The target is an ArsR family transcriptional regulator: MGDHTSLSLSDDEVDRIFRALADATRRDIVRRTLTEEITVSALAAAYQMSFAAVQKHVSVLESAGLVNKNPQGRERLVRGNPDTLRKAQLLLDQYEELWRRRIDRLDALLAGDPNGDPAGGPPEDPATPGSP

The starting design is a 64-residue minibinder: PSLKEVLDEFEKRYVAIIEAYKRGDDLDDVKKLHQSMLIYAAKHFVRMYKLLGLDSKEPKFLNQ

Co-folded model of the target and the binder:
Amino acid sequence: MGDHTSLSLSDDEVDRIFRALADATRRDIVRRTLTEEITVSALAAAYQMSFAAVQKHVSVLESAGLVNKNPQGRERLVRGNPDTLRKAQLLLDQYEELWRRRIDRLDALLAGDPNGDPAGGPPEDPATPGSP
Amino acid sequence: PSLKEVLDEFEKRYVAIIEAYKRGDDLDDVKKLHQSMLIYAAKHFVRMYKLLGLDSKEPKFLNQ
């Protein structure tokens, strides 16, 4: 319960991830910090933003588990967390598969495929009861 | 829209389509609802993959 690194993310965790990634600057921070650790000062310089403004972005990302901050002297290094992104991708893949199956089932149902249609037999081949 | 809102809306549309079919609603109207749901799902999955930095990834039901 207190450990949010379980096999699956909660609905709240996933929603927090996508809300954090809705901002283009935050997406860029994550992308840059997946390949190298970058200080808050360097990020502020790169985006021409105040230190405080970058700290707010980083805090939102950290709250969503998308980055970690590691102290190094009097500075903080920001590093993207690829495990969080992988978990979010896996969850989207699971929902896509579920939705694909539901879409396929509806396609079959609406095409008159009788996977569960008892009226598709010989006595009602021209029309089923309730057909147009 | 948030991920939760997208998931809730998909579920609502799915249930509504099933119920309309079971009620015997006009099949053309039910097909319209189904097509609308497919477009909704495809649009938001493409968007969500892009937010994760997976611009080249598309859901299988959005096959070109």

The site is largely helical. Target Phe18, Leu21 and Leu92 form a hydrophobic patch at one end, Tyr95 and Trp99 occupy the middle, and Ile103, Leu106, Leu109 and Leu110 continue the nonpolar strip. Charged target residues, including Asp93, Glu96, Arg102 and Asp107, line the way. The binder covers this surface with two helices and a C-terminal loop.

Every structure and effect described here is computed, not measured. Each mutant is made from the running best, initially the starting design, and compared with it.

## Mutant 1: L38K

Binder Leu38, in helix 2, rests against target Ile103. Can L38K be regarded as beneficial for engaging the target?

Prediction: Yes, it is beneficial. Lys38 keeps the Ile103 contact and adds a salt bridge to target Asp107, although binder Met37 and Leu52 lose touch with target Leu106 and Leu92, respectively. Lysine probably suits this border because its carbon chain can pack while its charged tip reaches the acid. L38K is carried forward.

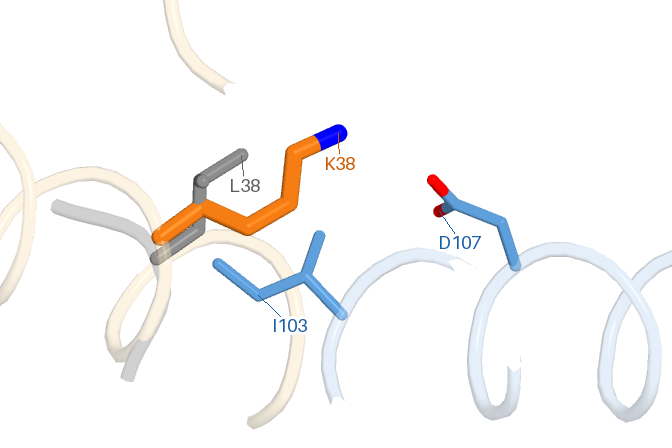
L38K beside target Ile103 and Asp107, with the old side chain gray, the new one orange and target residues blue. Dashes in these pictures mark polar contacts in a single prediction; only those that persist from model to model count as bonds in the text.

## Mutant 2: E11D

Binder Glu11, in helix 1, forms a salt bridge with target Arg102. True or false: E11D weakens binding.

Prediction: False; binding barely shifts. Asp11 makes the same bridge, suggesting that either acid is long enough. The running best stays.

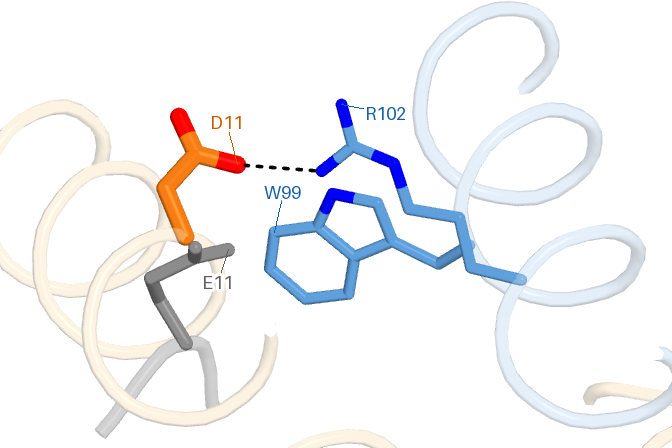
E11D with target Trp99 and Arg102.

## Mutant 3: S2G

Binder Ser2, in the N-terminal loop, only grazes target Asp15. Should we expect S2G to leave binding intact, or change it?

Prediction: Leave it intact. Gly2 also grazes Asp15, so the serine side chain probably contributes little. Binder Pro59 loses contact with target Glu96 at no evident cost. The edit is not kept.

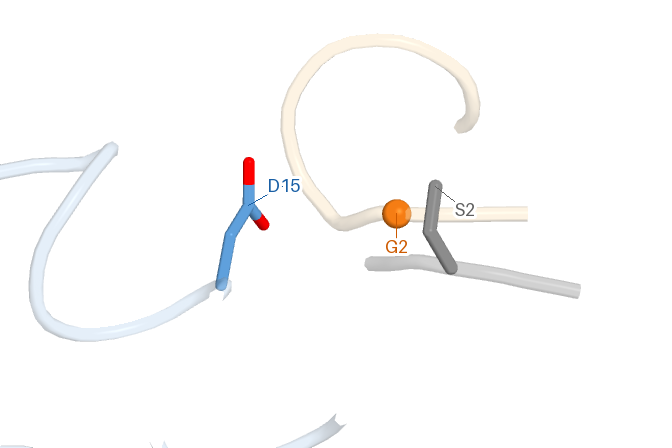
S2G with target Asp15.

## Mutant 4: L54H

Binder Leu54, in the C-terminal loop, lies against target Gln89. Can we order L54H without worrying about losing binding?

Prediction: Yes, binding should hold steady. His54 keeps that contact and hydrogen-bonds to Gln89, while binder Leu52 regains target Leu92. The new bond may merely replace one to water. The running best keeps Leu54.

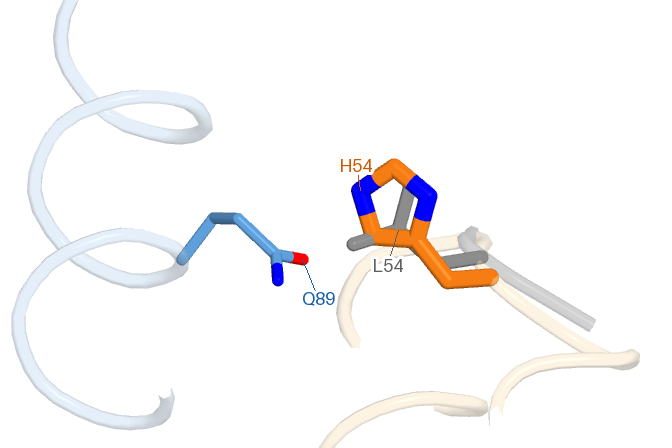
L54H with target Gln89.

## Mutant 5: K57R

Binder Lys57, in the same loop, forms a salt bridge with target Asp93. Does K57R give a better, worse or equivalent binder?

Prediction: Equivalent. Arg57 preserves the positive charge and the bridge, which likely explains the tie. It is not adopted.

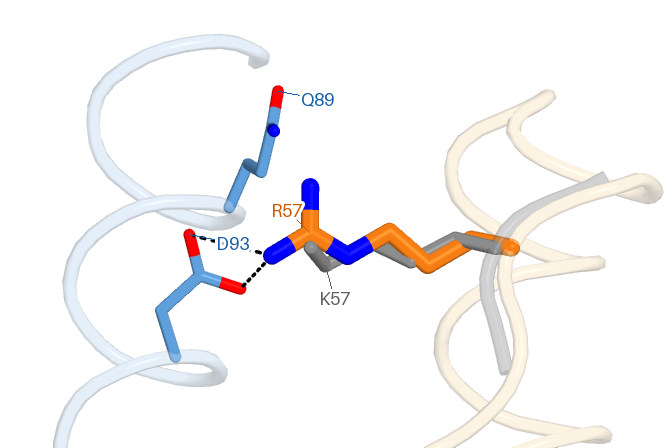
K57R with target Gln89 and Asp93.

## Mutant 6: F45D/Q64W

Binder Phe45, in helix 2, nestles among target Leu92, Tyr95, Glu96 and Trp99. The binder's last residue, Gln64, has no consistent partner. Can F45D/Q64W be regarded as beneficial?

Prediction: No, it is highly detrimental. The binder can no longer be placed reliably on the target, so its new contacts are unknown. Putting a charge where a ring fills a mostly hydrophobic surface is the likely cause, though neither edit is tested alone. Both are dropped.

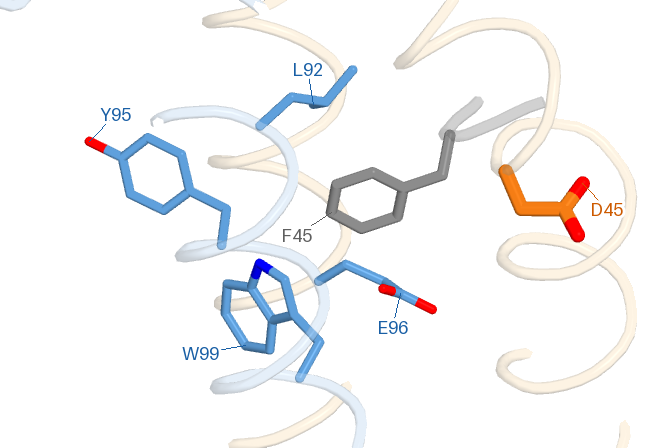
F45D laid onto the earlier design's pose, with target Leu92, Tyr95, Glu96 and Trp99.

## Mutant 7: F10L

Binder Phe10, in helix 1, touches target Trp99 and Ile103. True or false: F10L makes a weaker binder.

Prediction: False, it becomes a stronger binder. Leu10 touches only Trp99, which gains contact with binder Tyr14 and loses it with binder Leu7. A smaller hydrophobic side chain may let the helix settle more comfortably around the tryptophan. F10L joins L38K in the running best.

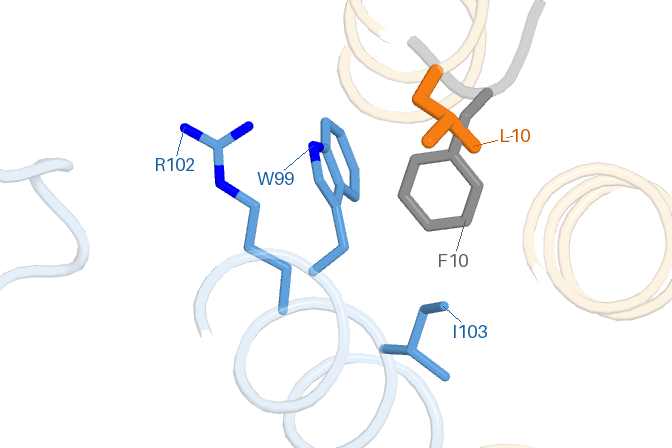
F10L with target Trp99, Arg102 and Ile103.

## Mutant 8: M48F/K57Y

Binder Met48, in helix 2, sits against target Phe18 and Leu92, while binder Lys57 pairs with target Asp93. Should we expect M48F/K57Y to leave binding intact, or change it?

Prediction: Change it, for the better. Phe48 keeps the methionine's partners. Tyr57 gives up the salt bridge to lean on and hydrogen-bond with target Glu96, which binder Tyr49 now also touches. Fuller coverage of the hydrophobic patch or the new loop contacts could be responsible, but their shares cannot be separated. Both edits are carried forward.

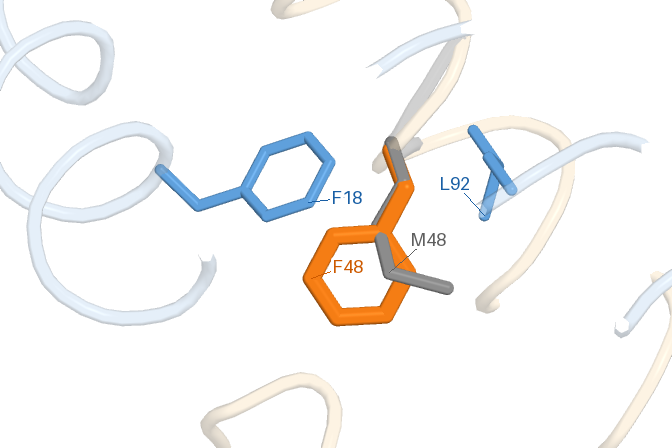
M48F with target Phe18 and Leu92.

## Mutant 9: K22E

Binder Lys22, late in helix 1, makes no lasting contact with the target. Can we order K22E without fear of losing binding?

Prediction: Yes, binding should hold steady. Glu22 only brushes Pro129 and Gly130 in the target's tail, so its charge probably matters little. The running best is unchanged.

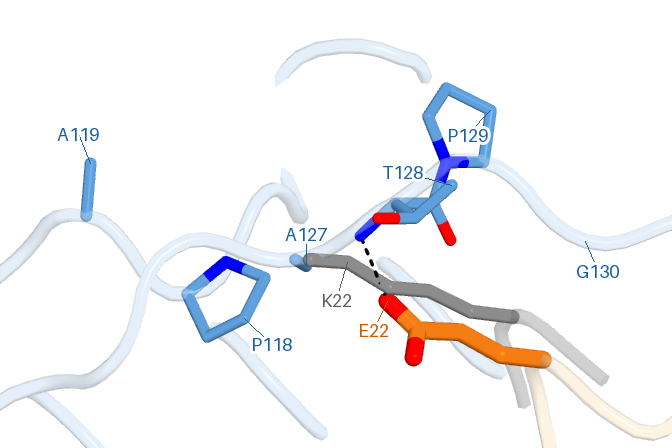
K22E with target Pro118, Ala119 and Ala127 through Gly130.

## Mutant 10: K22E/Q64R

Binder Lys22 still lacks a partner, but in the running best binder Gln64 hydrogen-bonds to target Asp104. Is K22E/Q64R a better, worse or equivalent binder?

Prediction: Equivalent. Glu22 skims target Ser131, and Arg64 makes only glancing contact with target Asp104 and Asp107. The chain end may be too mobile to hold a salt bridge. Neither edit is kept.

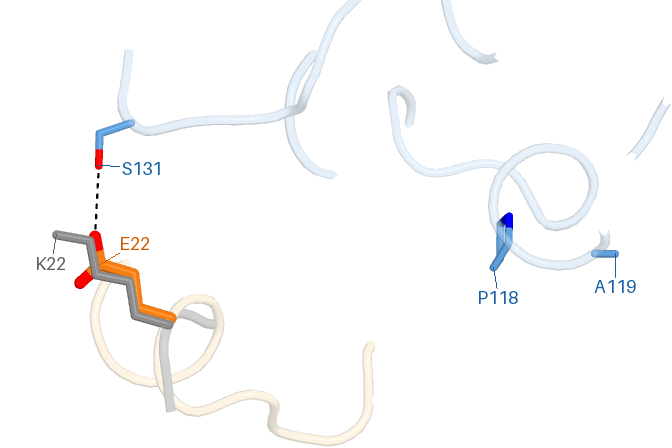
K22E with target Pro118, Ala119 and Ser131.

## Mutant 11: K31I

Binder Lys31, in helix 2, lies against target Leu110. Can K31I be regarded as beneficial for binding?

Prediction: No, it is inconsequential. Ile31 touches the same leucine, and lysine's carbon chain apparently already supplies enough nonpolar surface. Lys31 stays.

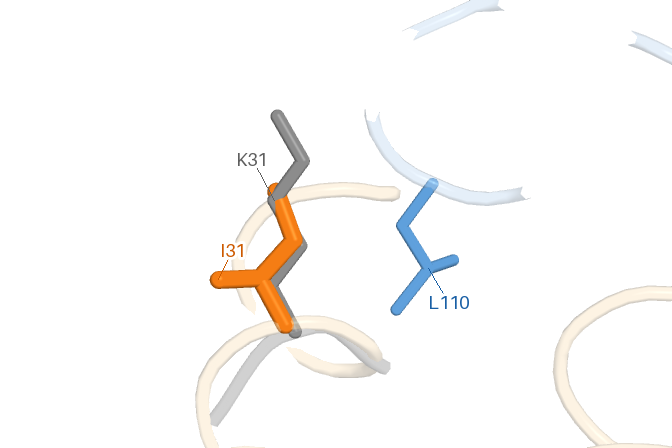
K31I with target Leu110.

## Mutant 12: L10P

Binder Leu10 meets target Trp99 from within helix 1. True or false: L10P weakens binding.

Prediction: True, it becomes far weaker. Pro10 still touches Trp99. Binder Ile18 and Met37 gain contacts with target Leu106 and Trp99, respectively, while binder His34 loses its hydrogen bond to the backbone of target Ile103. These shifts hardly explain so large a drop. More likely proline, which lacks a backbone amide hydrogen, destabilizes the helix. The edit is dropped.

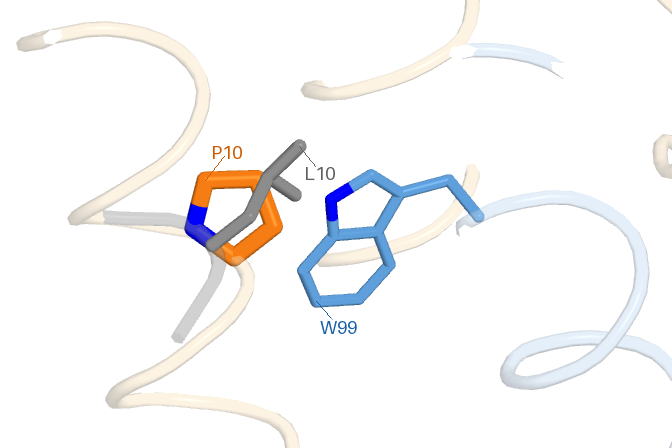
L10P with target Trp99.

## Mutant 13: F48Y

Binder Phe48 covers target Phe18 and Leu92. Should we expect F48Y to leave binding intact, or change it?

Prediction: Leave it intact. Tyr48 holds both contacts, although binder Leu3 slips off Phe18. The ring seems to do the same job with or without a hydroxyl. The running best keeps Phe48.

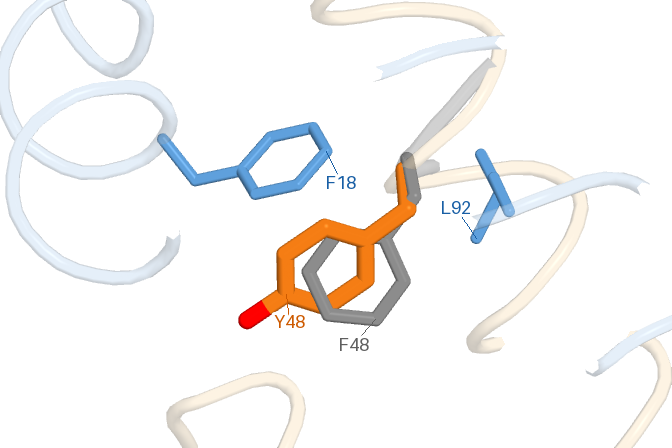
F48Y with target Phe18 and Leu92.

## Mutant 14: L7D/E19D

In binder helix 1, Leu7 touches target Tyr95, while Glu19 has no regular target partner. Can we order L7D/E19D without worrying about losing binding?

Prediction: Yes, binding should hold steady. Asp7 stays against Tyr95 and hydrogen-bonds to target Trp99, and Asp19 remains unengaged. Binder Leu3 also picks up target Val14 and Tyr95. These gains may offset the loss of leucine's nonpolar surface. Neither edit is adopted.

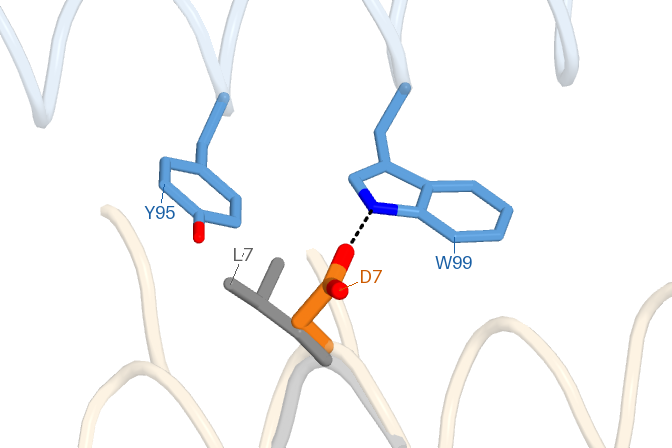
L7D with target Tyr95 and Trp99.

## Mutant 15: L10I/A41S

Binder Leu10 rests on target Trp99, and binder Ala41, in helix 2, just reaches target Ile103. Is L10I/A41S a better, worse or equivalent binder?

Prediction: Equivalent. Ile10 and Ser41 reproduce those contacts, probably because both change little in size. Binder Met37 gains contact with Ile103, while the bridge from binder Glu11 to target Arg102 disappears. The running best stays.

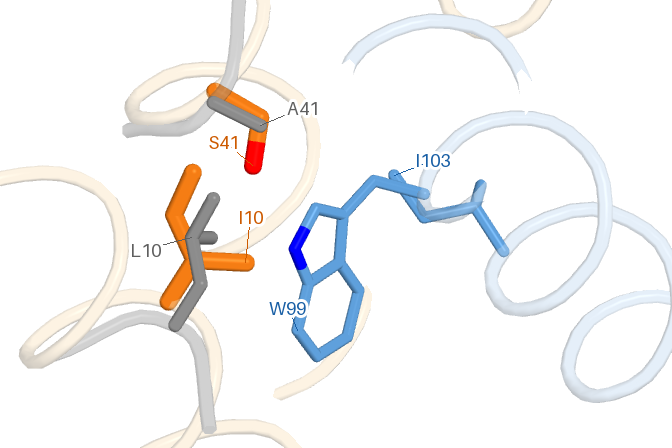
L10I/A41S with target Trp99 and Ile103.

## Mutant 16: H34F

Binder His34, in helix 2, touches target Ile103, Leu106, Asp107 and Leu110, and hydrogen-bonds to Asp107 and the Ile103 backbone. Can H34F be regarded as beneficial?

Prediction: No, it is inconsequential. Phe34 keeps the same neighbours without the hydrogen bonds, and binder Met37 gains contact with Ile103. Extra nonpolar packing may compensate for the lost bonds. His34 is retained.

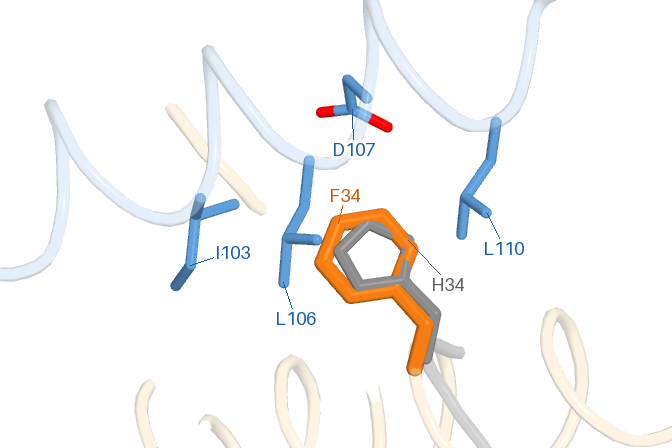
H34F with target Ile103, Leu106, Asp107 and Leu110.

## Mutant 17: I17V

Binder Ile17, in helix 1, presses against target Leu106. True or false: I17V makes a weaker binder.

Prediction: False; binding hardly moves. Val17 still reaches Leu106, so isoleucine's extra carbon appears dispensable. The edit is not kept.

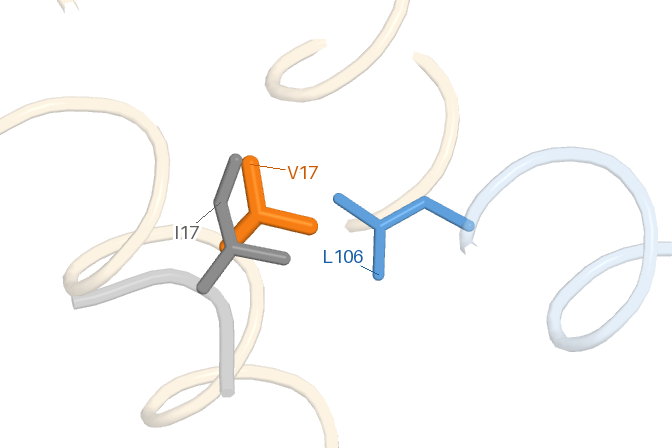
I17V with target Leu106.

## Mutant 18: F45Y/L54G

Binder Phe45 contacts target Leu92, Tyr95, Glu96 and Trp99, and binder Leu54 contacts target Gln89. Should we expect F45Y/L54G to leave binding intact, or change it?

Prediction: Change it, much for the worse. Tyr45 hydrogen-bonds to the Tyr95 backbone and keeps its neighbours except Trp99, while Gly54 lets go of Gln89. Binder Tyr49 shifts its packing from target Glu96 to Gln89, and binder Leu3 gains target Val14 and Leu92. The hydroxyl may displace the ring, glycine may loosen the loop, or both; the pair leaves this open. Neither edit is kept.

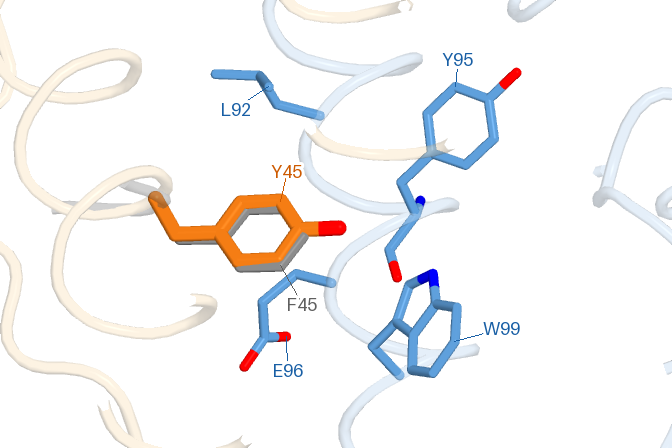
F45Y with target Leu92, Tyr95, Glu96 and Trp99.

## The resulting design

The overall best is mutant 8, which carries F10L/L38K/M48F/K57Y and is predicted to bind far better than the starting design: PSLKEVLDELEKRYVAIIEAYKRGDDLDDVKKLHQSMKIYAAKHFVRFYKLLGLDSYEPKFLNQ

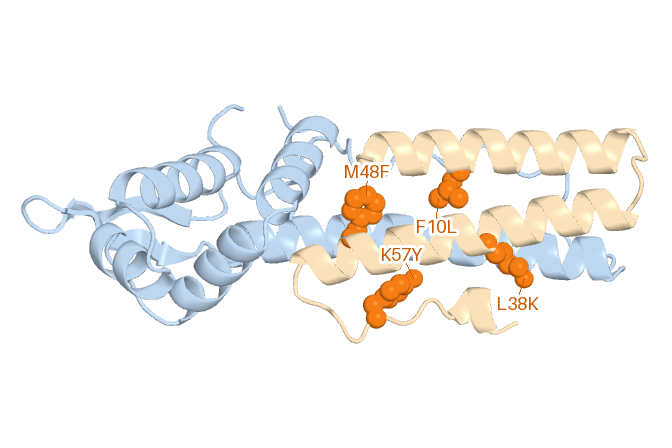
The whole final complex, with the target pale blue, the binder pale orange and side chains that differ from the start as orange spheres.

## What this target wants

The predictions favor a hydrophobic binder face with polar partners along its edges. In the middle, they favor binder Phe45 against target Leu92, Tyr95 and Trp99, and a medium aliphatic residue at binder position 10. Leucine outranks phenylalanine there, and isoleucine is tolerated alongside A41S.

At one end, binder Leu3, Phe48, Leu51 and Leu52 surround target Phe18, with tyrosine serving equally at 48. Phe48 is favored jointly with binder Tyr57, which engages target Glu96. At the other end, binder Tyr14, Ile17, Tyr21 and a ring at position 34 cover target Leu106 or Leu110. Binder position 38 favors lysine over leucine, apparently because it serves both target Ile103 and Asp107.

The predictions argue against proline at binder position 10, and suggest caution with Phe45, since both paired edits that replace it fare far worse. The substitutions tried at binder positions 2, 22 and 31, and the conservative swaps at 11 and 17, bring no predicted gain.